# Side-chain swaps in a minibinder against a Niallia minor capsid protein

The target was a minor capsid protein from Niallia, or possibly one domain of it.

Target sequence: MDFLDRMLDKLEADVKLFTFVKRGLLAEGNSIAVRSTPTPPNVRYLNNDKLDNYGFQFLVRHKDVLIAENTIQTIYEYLDNKQDVESQDGSFTLVKIDVSTMPNWVGMSGRNEYEYTALFQAELYINGGLQ

Starting binder: HDRDRGRGRSDREREEERRRERDQRAAAIVFDLRLKYALEDFAANIDLGRLAAERTWKNLNNARKTLAKASPEDRAEKSVLLEAAYALVAPYLN

Predicted starting complex, target first:
């Protein structure tokens, strides 16, 4: 299931960011990263089909506080209620993306770099794959 | 084996039909959810008046795009629900 990659493809195509988004951990210096987060319990129904929650978190670090704050805010505004992220292989159908934790300041690195974060949840419809 | 050339094409056609049917079924279910969520959000934020209606109108437009991917039968049936939702919201845009 390729939701995170397809979401990043859409985000980076539509939004000008100061750097590419890394999977996992922030790189040294000015950086943006995304990682999956623990999900709430799944809802299972509809003939082995299921409605999954997929949690993910963006982290932004930048030496310029306005760039760090504006970047996480722009990501939030772009992703909030987004419904047009499509799978390439039919592994999911996105219902919507909701913000679960609003953009907020995390702290400073030891190099006077500002770190911000926001957390999201994507609701994904997944066919049971009986065929 | 050599008989599978014709069967390979027929098997591909069957797989494509099953995928289309799964995609149409997914679209119908996701439409129901998106319509439900749009109306729930509208009701929860009704005190915001026009702002709630504008947000809901955008959500209904997204639901309409999803419904276009459903089967012809589902499109015909569910379009009635979608148009009723638009009619419910429209007075709040003025």
């Amino acid at each position: 299931m390729d939701f995170l990659d397809r979401m990043l493809d859409k985000l980076e195509a539509d939004v000008k960011l100061f750097t590419f988004v890394k999977r996992g951990l922030l790189a040294e210096g000015n950086s943006i990263a995304v990682r999956s987060t623990p999900t709430p319990p799944n809802v299972r129904y509809l003939n082995n089909d299921k409605l999954d929650n997929y949690g993910f978190q963006f982290l932004v670090r930048h030496k310029d506080v306005l760039i760090a704050e504006n970047t996480i805010q722009t990501i939030y505004e772009y992703l909030d209620n987004k419904q047009d992220v499509e799978s390439q292989d039919g592994s999911f159908t996105l219902v919507k993306i909701d913000v679960s934790t609003m953009p907020n300041w995390v702290g400073m690195s030891g190099r006077n770099e500002y770190e911000y974060t926001a957390l999201f949840q994507a609701e994904l419809y997944i066919n049971g794959g009986l065929q | 084996h050599d008989r599978d050339r014709g069967r390979g094409r027929s098997d591909r056609e069957r797989e494509e039909e099953r995928r289309r049917e799964r995609d149409q079924r997914a679209a119908a279910i996701v439409f129901d959810l998106r319509l439900k969520y749009a109306l729930e959000d509208f009701a929860a934020n009704i005190d915001l008046g026009r702002l709630a209606a504008e947000r809901t109108w955008k959500n209904l437009n997204n639901a309409r795009k999803t419904l276009a991917k459903a089967s012809p039968e589902d499109r015909a049936e569910k379009s009635v629900l979608l148009e009723a939702a638009y009619a419910l919201v429209a007075p709040y845009l003025n």

Every structure and binding effect described here was inferred by computation, not observed in an experiment.

## Arg34Ser

We began with Arg34Ser, in the binder's first helix, and predicted affinity fell sharply. The arginine had hydrogen-bonded to the backbone of the target's Gln83, Leu94 and Val95, and to the Gln83 side chain. Serine was probably too short to reach them, and the mutant could not be placed reliably on the target.

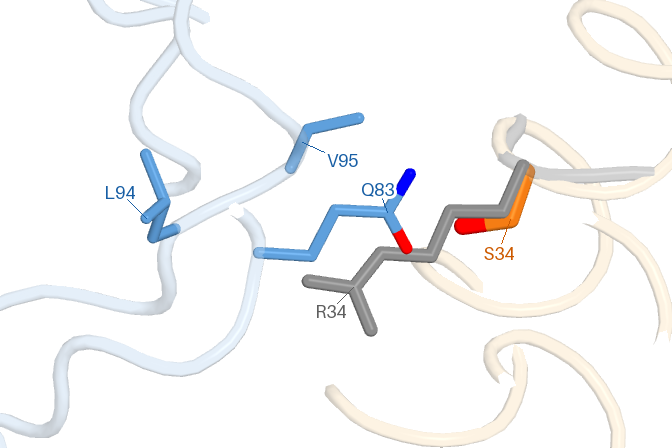
Arg34Ser overlaid on the earlier pose near Gln83, Leu94 and Val95, with the old side chain gray, the new one orange and target residues blue. Each close-up shows one of several predicted models, with close polar atoms joined by dashes; only those that persist from model to model count as bonds in the text.

## Val30Leu and Arg34Gln

Pairing Val30Leu with Arg34Gln gave a large predicted loss, with no trustworthy pose. Val30 had rested against the target's Thr93, Val95 and Tyr125. Leucine may have crowded that surface, or glutamine may have missed arginine's reach and charge; we could not separate the two.

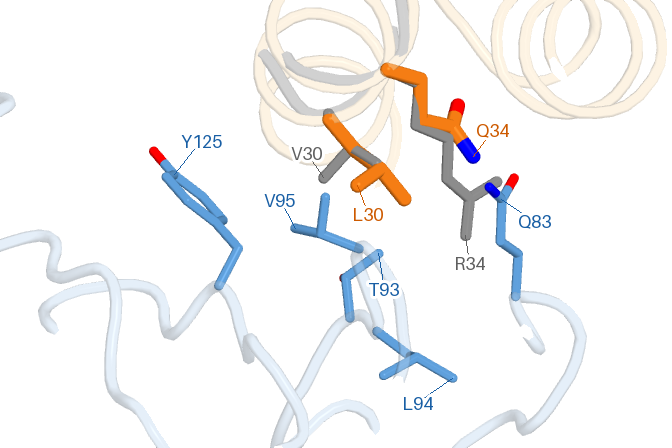
Val30Leu and Arg34Gln overlaid on the earlier pose, with target Gln83, Thr93, Leu94, Val95 and Tyr125.

## Arg22Val

Arg22Val, earlier in the same helix, was predicted to be harmless but no help. Arginine had leaned on the target's Asn127, and valine touched both Asn127 and Leu130. The charge here seemed dispensable, but we stayed with the starting design.

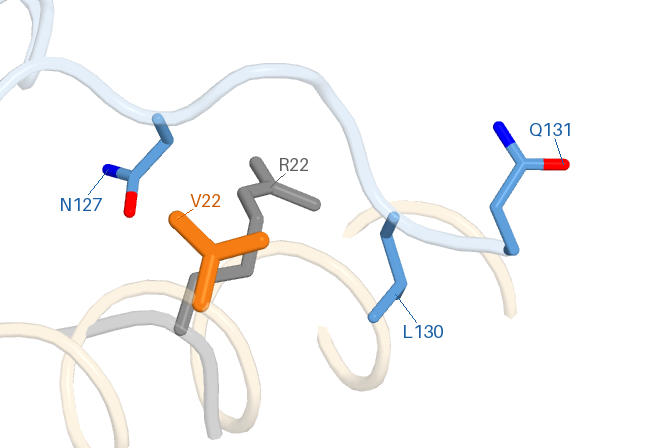
Arg22Val beside target Asn127, Leu130 and Gln131.

## Arg34Lys and Lys69Arg

The mutant combining Arg34Lys and Lys69Arg was predicted to bind more tightly. Lys34 kept hydrogen bonds to the backbone of the target's Gln83 and Leu94 and lay against Val95. On the second helix, Arg69 preserved the salt bridge to the target's Glu86, while the binder's Asn62 lost its hydrogen bond to Gln83. These contacts offered no obvious reason for the gain. With both swaps, this became the best design so far.

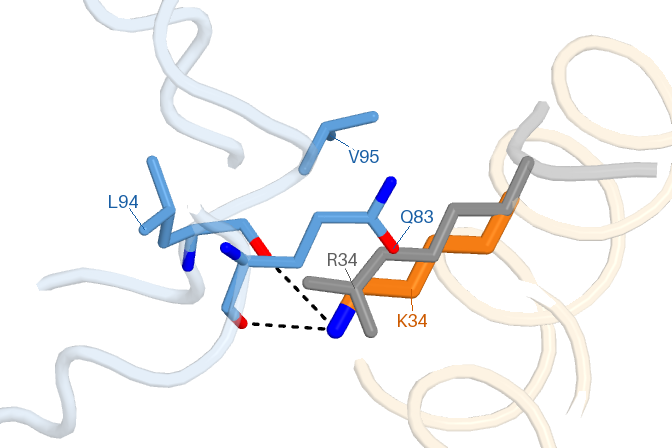
Arg34Lys among target Gln83, Leu94 and Val95.

## Lys34Arg

Reversing one of them with Lys34Arg lowered predicted affinity. Yet arginine recovered its hydrogen bond to the backbone of the target's Val95, and the binder's Asn62 bonded to Gln83 again. Notice that extra hydrogen bonds did not make a better design. With Arg69 present, lysine was the preferred residue, for reasons the contacts did not reveal, and it stayed.

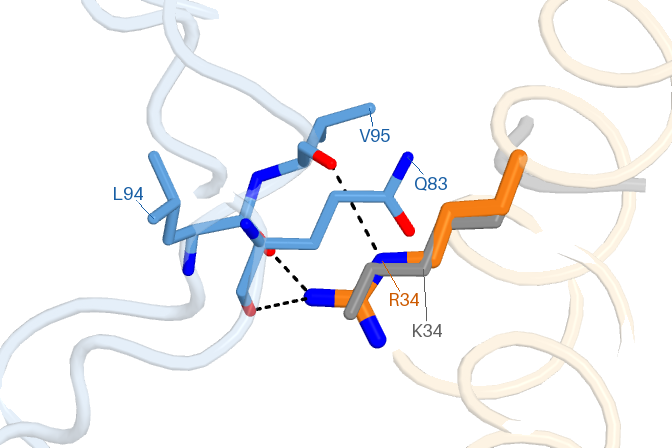
Lys34Arg with target Gln83, Leu94 and Val95.

## Ala26Met and Arg55Ser

Together, Ala26Met and Arg55Ser were predicted to be very harmful, leaving the binding mode uncertain. Ala26 had sat against the target's Tyr125, and Arg55, on the second helix, against Asn81. Methionine may have been too bulky for its space, though shortening residue 55 could also have been responsible.

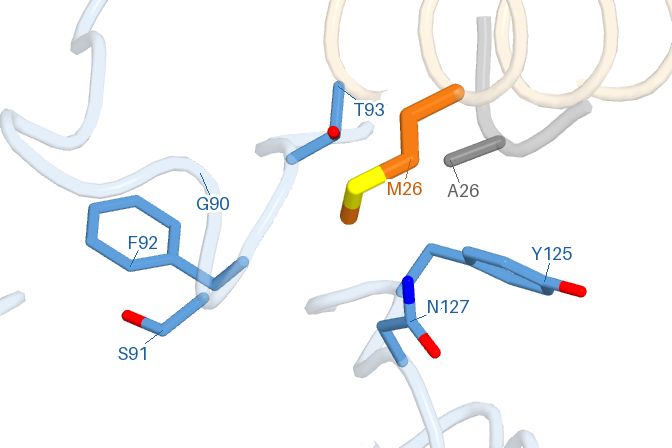
Ala26Met near target Gly90, Phe92, Thr93, Tyr125 and Asn127.

## Arg22Phe

Arg22Phe brought a large predicted gain. In the best design so far, Arg22 had hydrogen-bonded through its backbone to the target's Asn127 and had also bonded to the backbone of Gly129. Phenylalanine instead nestled among the target's Gly90, Phe92, Tyr125, Ile126 and Asn127, and the binder's Arg19 now met Gly90.

Why might this have worked when valine made no difference? A broad, flat ring could plausibly cover a partly hydrophobic patch that a small branched side chain could not span. We carried Phe22 forward.

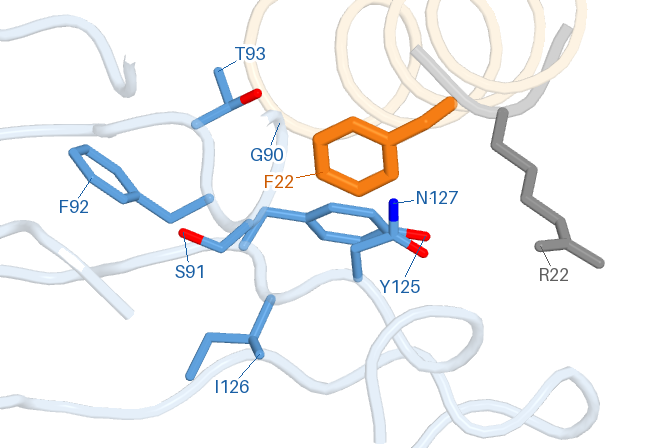
Arg22Phe with target Gly90, Phe92, Tyr125, Ile126 and Asn127.

## Lys34Glu

With Lys34Glu, predicted affinity dropped steeply, and no dependable pose emerged. Lys34 had touched the target's Val95 and hydrogen-bonded to the backbone of Gln83. Backbone carbonyls need a donor, which a negatively charged glutamate cannot supply. Taken with serine, this suggested that the site needed a long, positive side chain.

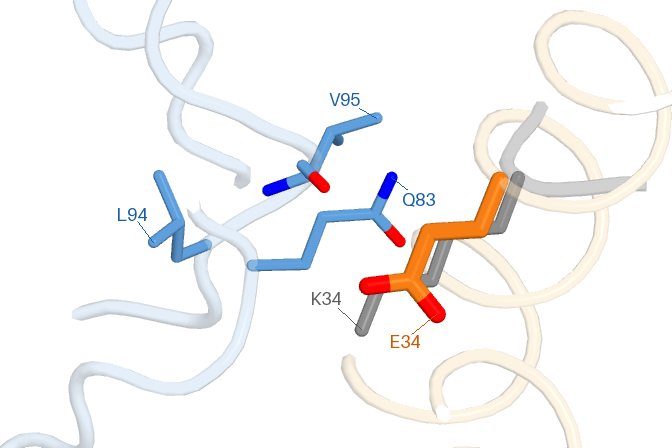
Lys34Glu overlaid on the earlier pose beside target Gln83, Leu94 and Val95.

## Arg19Tyr

The Arg19Tyr mutant was predicted to bind far more weakly, and its placement was unresolved. Arg19, in the first helix, had only rested against Gly90 in a target loop. That modest contact hardly explained the result, although a stiff ring may have suited the loop less well than a flexible, charged chain.

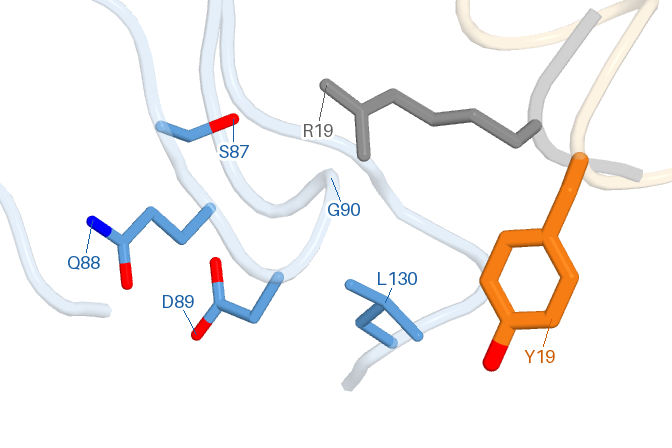
Arg19Tyr overlaid on the earlier pose near target Ser87, Gln88, Asp89, Gly90 and Leu130.

## Arg25Asp

A large predicted loss followed Arg25Asp. From the first helix, Arg25 had formed a salt bridge with the target's Asp49 and a hydrogen bond with Asn127. Aspartate made no lasting contact, and the binder shifted, taking its Phe22 off the target's Phe92 and Tyr125 and its Arg19 off Gly90. The arginine seemed to hold this end of the helix in place, which a short acid could not do.

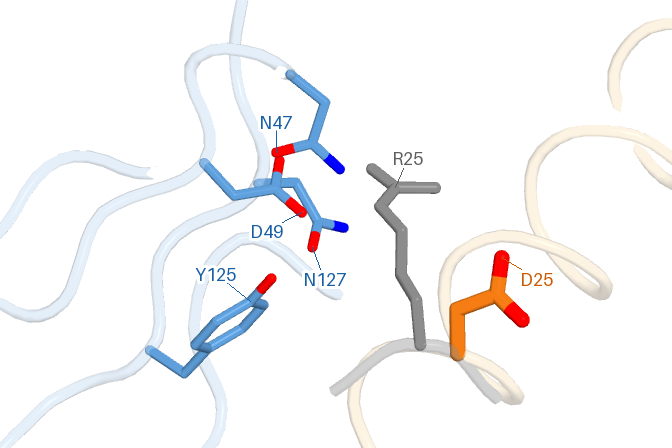
Arg25Asp with target Asn47, Asp49, Tyr125 and Asn127.

## Ala26Gly

Ala26Gly was predicted to be harmful. Alanine's methyl group had lain against the target's Tyr125, whereas glycine only grazed Thr93 and Tyr125, and the binder's Val30 lost Tyr125 too. Even a methyl apparently mattered, and glycine's flexibility may also have loosened the helix.

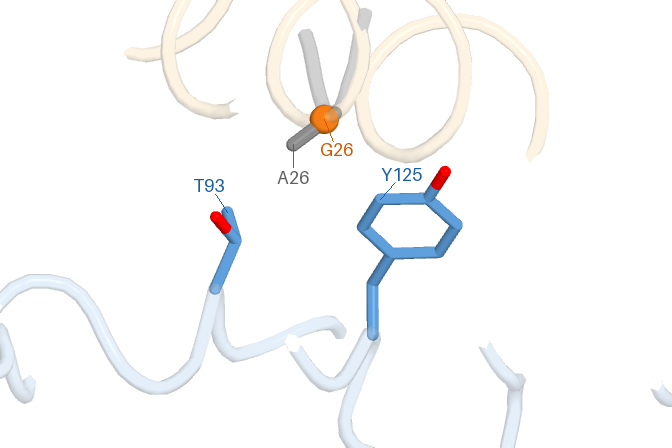
Ala26Gly beside target Thr93 and Tyr125.

## Arg19Tyr and Phe22Leu

Predicted affinity fell a long way when Arg19Tyr was combined with Phe22Leu. Tyr19 met the target's Leu130 in place of Gly90. Leu22 left the patch around Phe92 and Tyr125 for Gly129 and Leu130, still touching Asn127 and bonding to it through its own backbone. The binder's Arg69 also lost its salt bridge to Glu86. Since Tyr19 had been very costly alone, we could not assign leucine's share.

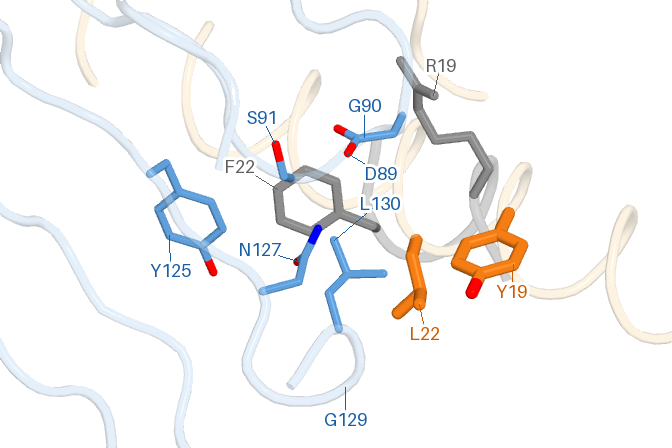
Phe22Leu and Arg19Tyr with target Gly90, Tyr125, Asn127, Gly129 and Leu130.

## Ala26Pro

Ala26Pro led to a predicted loss. Proline kept alanine's contact with the target's Tyr125 and added Asn127, but look at its neighbours. The binder's Phe22 traded Phe92 and Tyr125 for Gly129 and Leu130, and Arg19 came away from Gly90. Proline lacks the backbone hydrogen that a helix uses, so a local distortion may have unseated the phenylalanine.

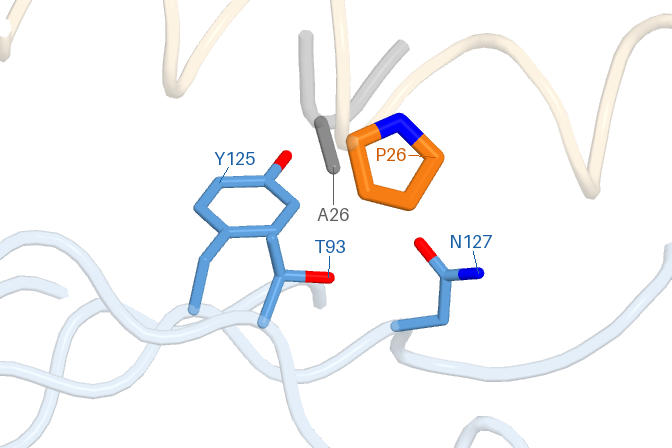
Ala26Pro near target Thr93, Tyr125 and Asn127.

## Phe22His and Arg69Phe

The mutant carrying Phe22His and Arg69Phe was predicted to bind much more weakly, with no convincing arrangement on the target. Histidine put a smaller, more polar ring where Phe22 had met the target's Phe92 and Tyr125. Phenylalanine at 69 removed the charge that had paired with Glu86. Either swap could have been the cause.

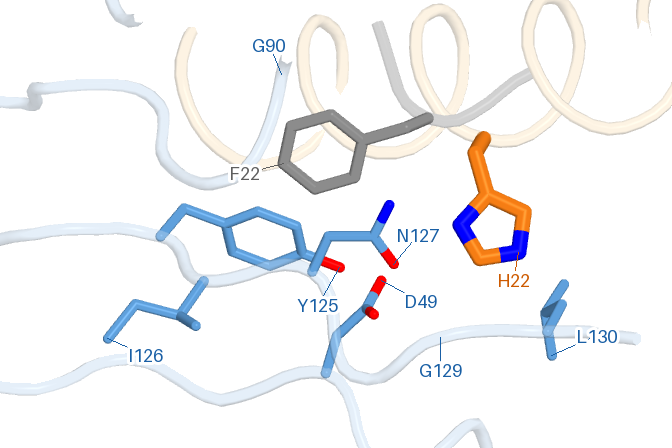
Phe22His with target Gly90, Tyr125, Ile126 and Asn127.

## Ile29Met and Arg55Tyr

Ile29Met with Arg55Tyr produced a large predicted loss and left the pose in doubt. Ile29, on the first helix, had touched the target's Tyr45 and Tyr125, while Arg55 had only brushed Asp80 and Asn81. A floppier methionine may have fitted the tyrosines less well, or the new ring may have been awkward beside the polar residues. Neither swap was tested alone.

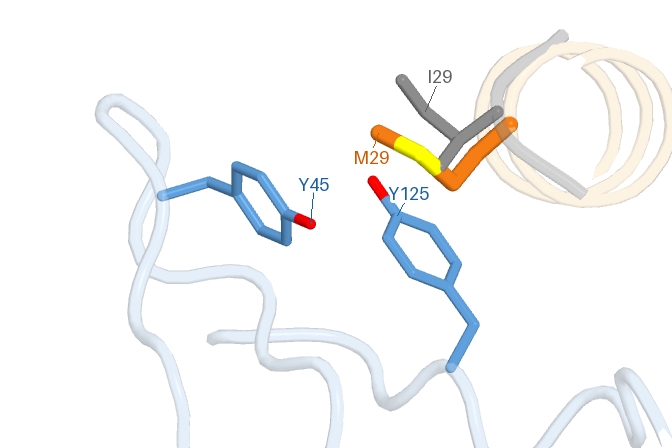
Ile29Met beside target Tyr45 and Tyr125.

## Asn62Ser

Asn62Ser, on the second helix, was predicted to be helpful. Asparagine had simply touched the target's Gln83; serine kept that contact and added a hydrogen bond. Elsewhere, the binder's Ala26 gained contact with Thr93, while Lys34 lost its bond to the Gln83 backbone. The smaller hydroxyl side chain may have let the binder settle more comfortably. This mutant took over as the best design so far.

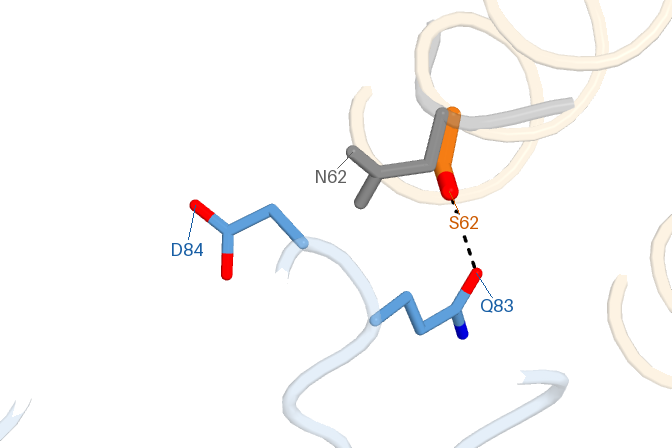
Asn62Ser with target Gln83 and Asp84.

## Tyr37Phe

Removing just a hydroxyl, through Tyr37Phe, cut predicted affinity heavily. Tyr37, on the first helix, had lain against the target's Val95, Lys96 and Glu123 and hydrogen-bonded to Glu123. Phenylalanine kept Lys96 and picked up Asn81, but lost the rest. Further along the helix, Phe22 lost the target's Gly90 and Ala26 lost Thr93. The bond to Glu123 probably positioned the ring, and perhaps the helix with it.

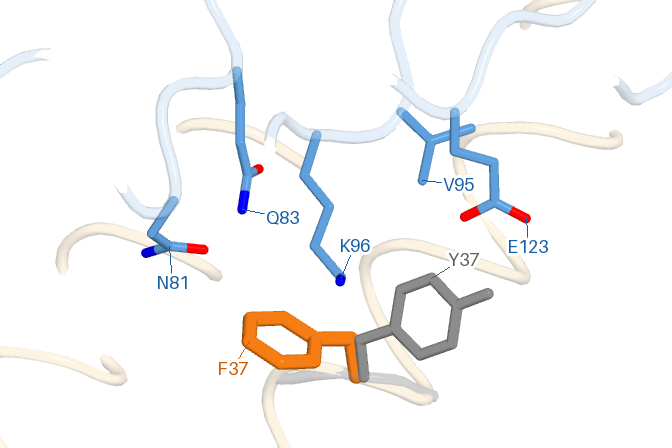
Tyr37Phe among target Asn81, Val95, Lys96 and Glu123.

## Arg25His

Arg25His was predicted to be strongly harmful. Arginine's links to the target's Asp49 and Asn127 vanished, and histidine found no stable partner. The binder moved, and its Phe22 lost Gly90, Phe92 and Tyr125. Histidine is shorter and mostly neutral, so the trouble with aspartate was probably more than repulsion: both lacked arginine's reach and positive charge.

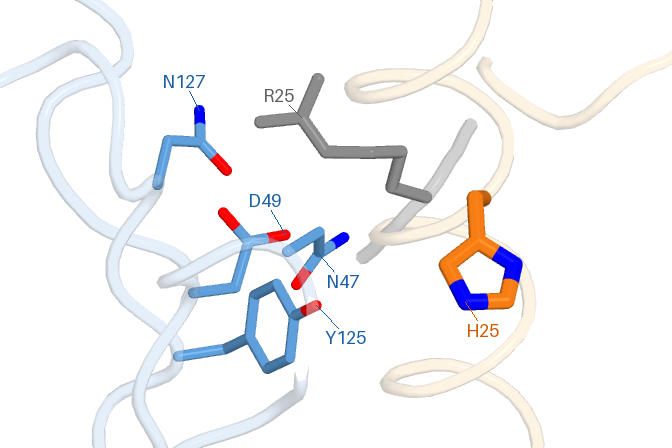
Arg25His with target Asn47, Asp49, Tyr125 and Asn127.

## Arg69Tyr

For Arg69Tyr, the predicted loss was large, and the complex could not be modelled with any certainty. Arg69 had formed a salt bridge with Glu86 in a target loop, as lysine had originally. Tyrosine could not supply that charge, which also made Phe69 a plausible contributor to the earlier double mutant's loss.

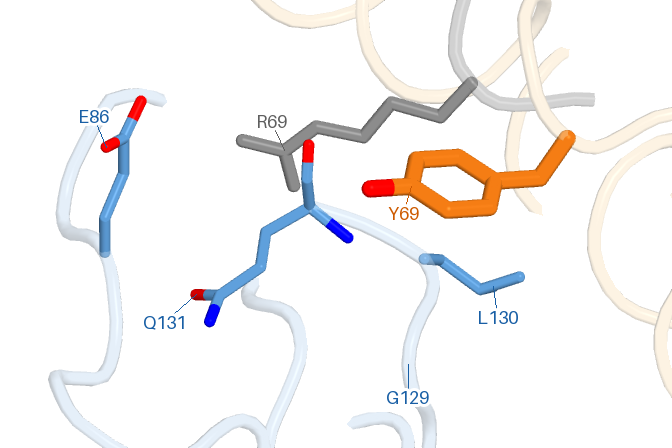
Arg69Tyr near target Glu86, Gly129, Leu130 and Gln131.

## What this target wants from a binder

The best design overall carried Arg22Phe, Arg34Lys, Asn62Ser and Lys69Arg. It was predicted to bind far more tightly than the start, with a confidently modelled interface.

Final binder: HDRDRGRGRSDREREEERRREFDQRAAAIVFDLKLKYALEDFAANIDLGRLAAERTWKNLNSARKTLARASPEDRAEKSVLLEAAYALVAPYLN

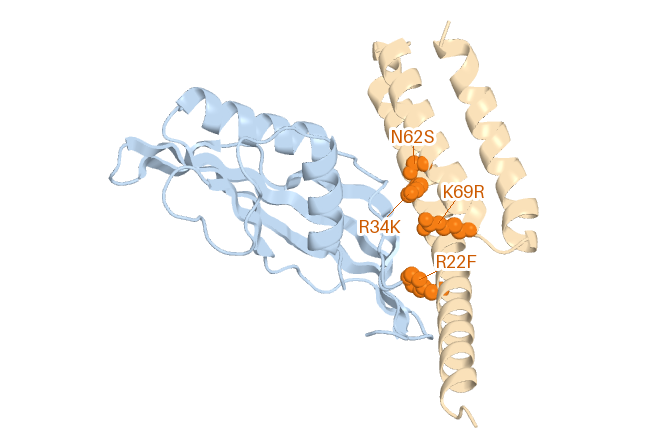
The whole final complex, with the target pale blue, the binder pale orange and side chains that differ from the start as orange spheres.

The predictions favored a first helix laying hydrophobic side chains across the target's strands. Phenylalanine suited position 22, against the target's Phe92 and Tyr125, and alanine suited 26 better than glycine or proline. The binder's Ile29, Val30 and Leu33 completed this face, between them covering Leu51, Thr93, Val95 and Tyr125, though none was varied alone.

Around that face, the predictions favored specific polar partners: arginine at 25 for the target's Asp49 and Asn127, and tyrosine at 37 for Glu123. Position 34 did best with lysine, even though its only contact in the final model was with Val95. On the second helix, the favored arrangement had serine at 62 bonding to the target's Gln83 and a positive residue at 69 pairing with Glu86, while the untested Asn59 bonded to Asn81 and Gln83.

The swaps to avoid, by these predictions, were those that removed the positive charge at 25, 34 or 69, took the hydroxyl from Tyr37, put glycine or proline at 26, or placed tyrosine at 19.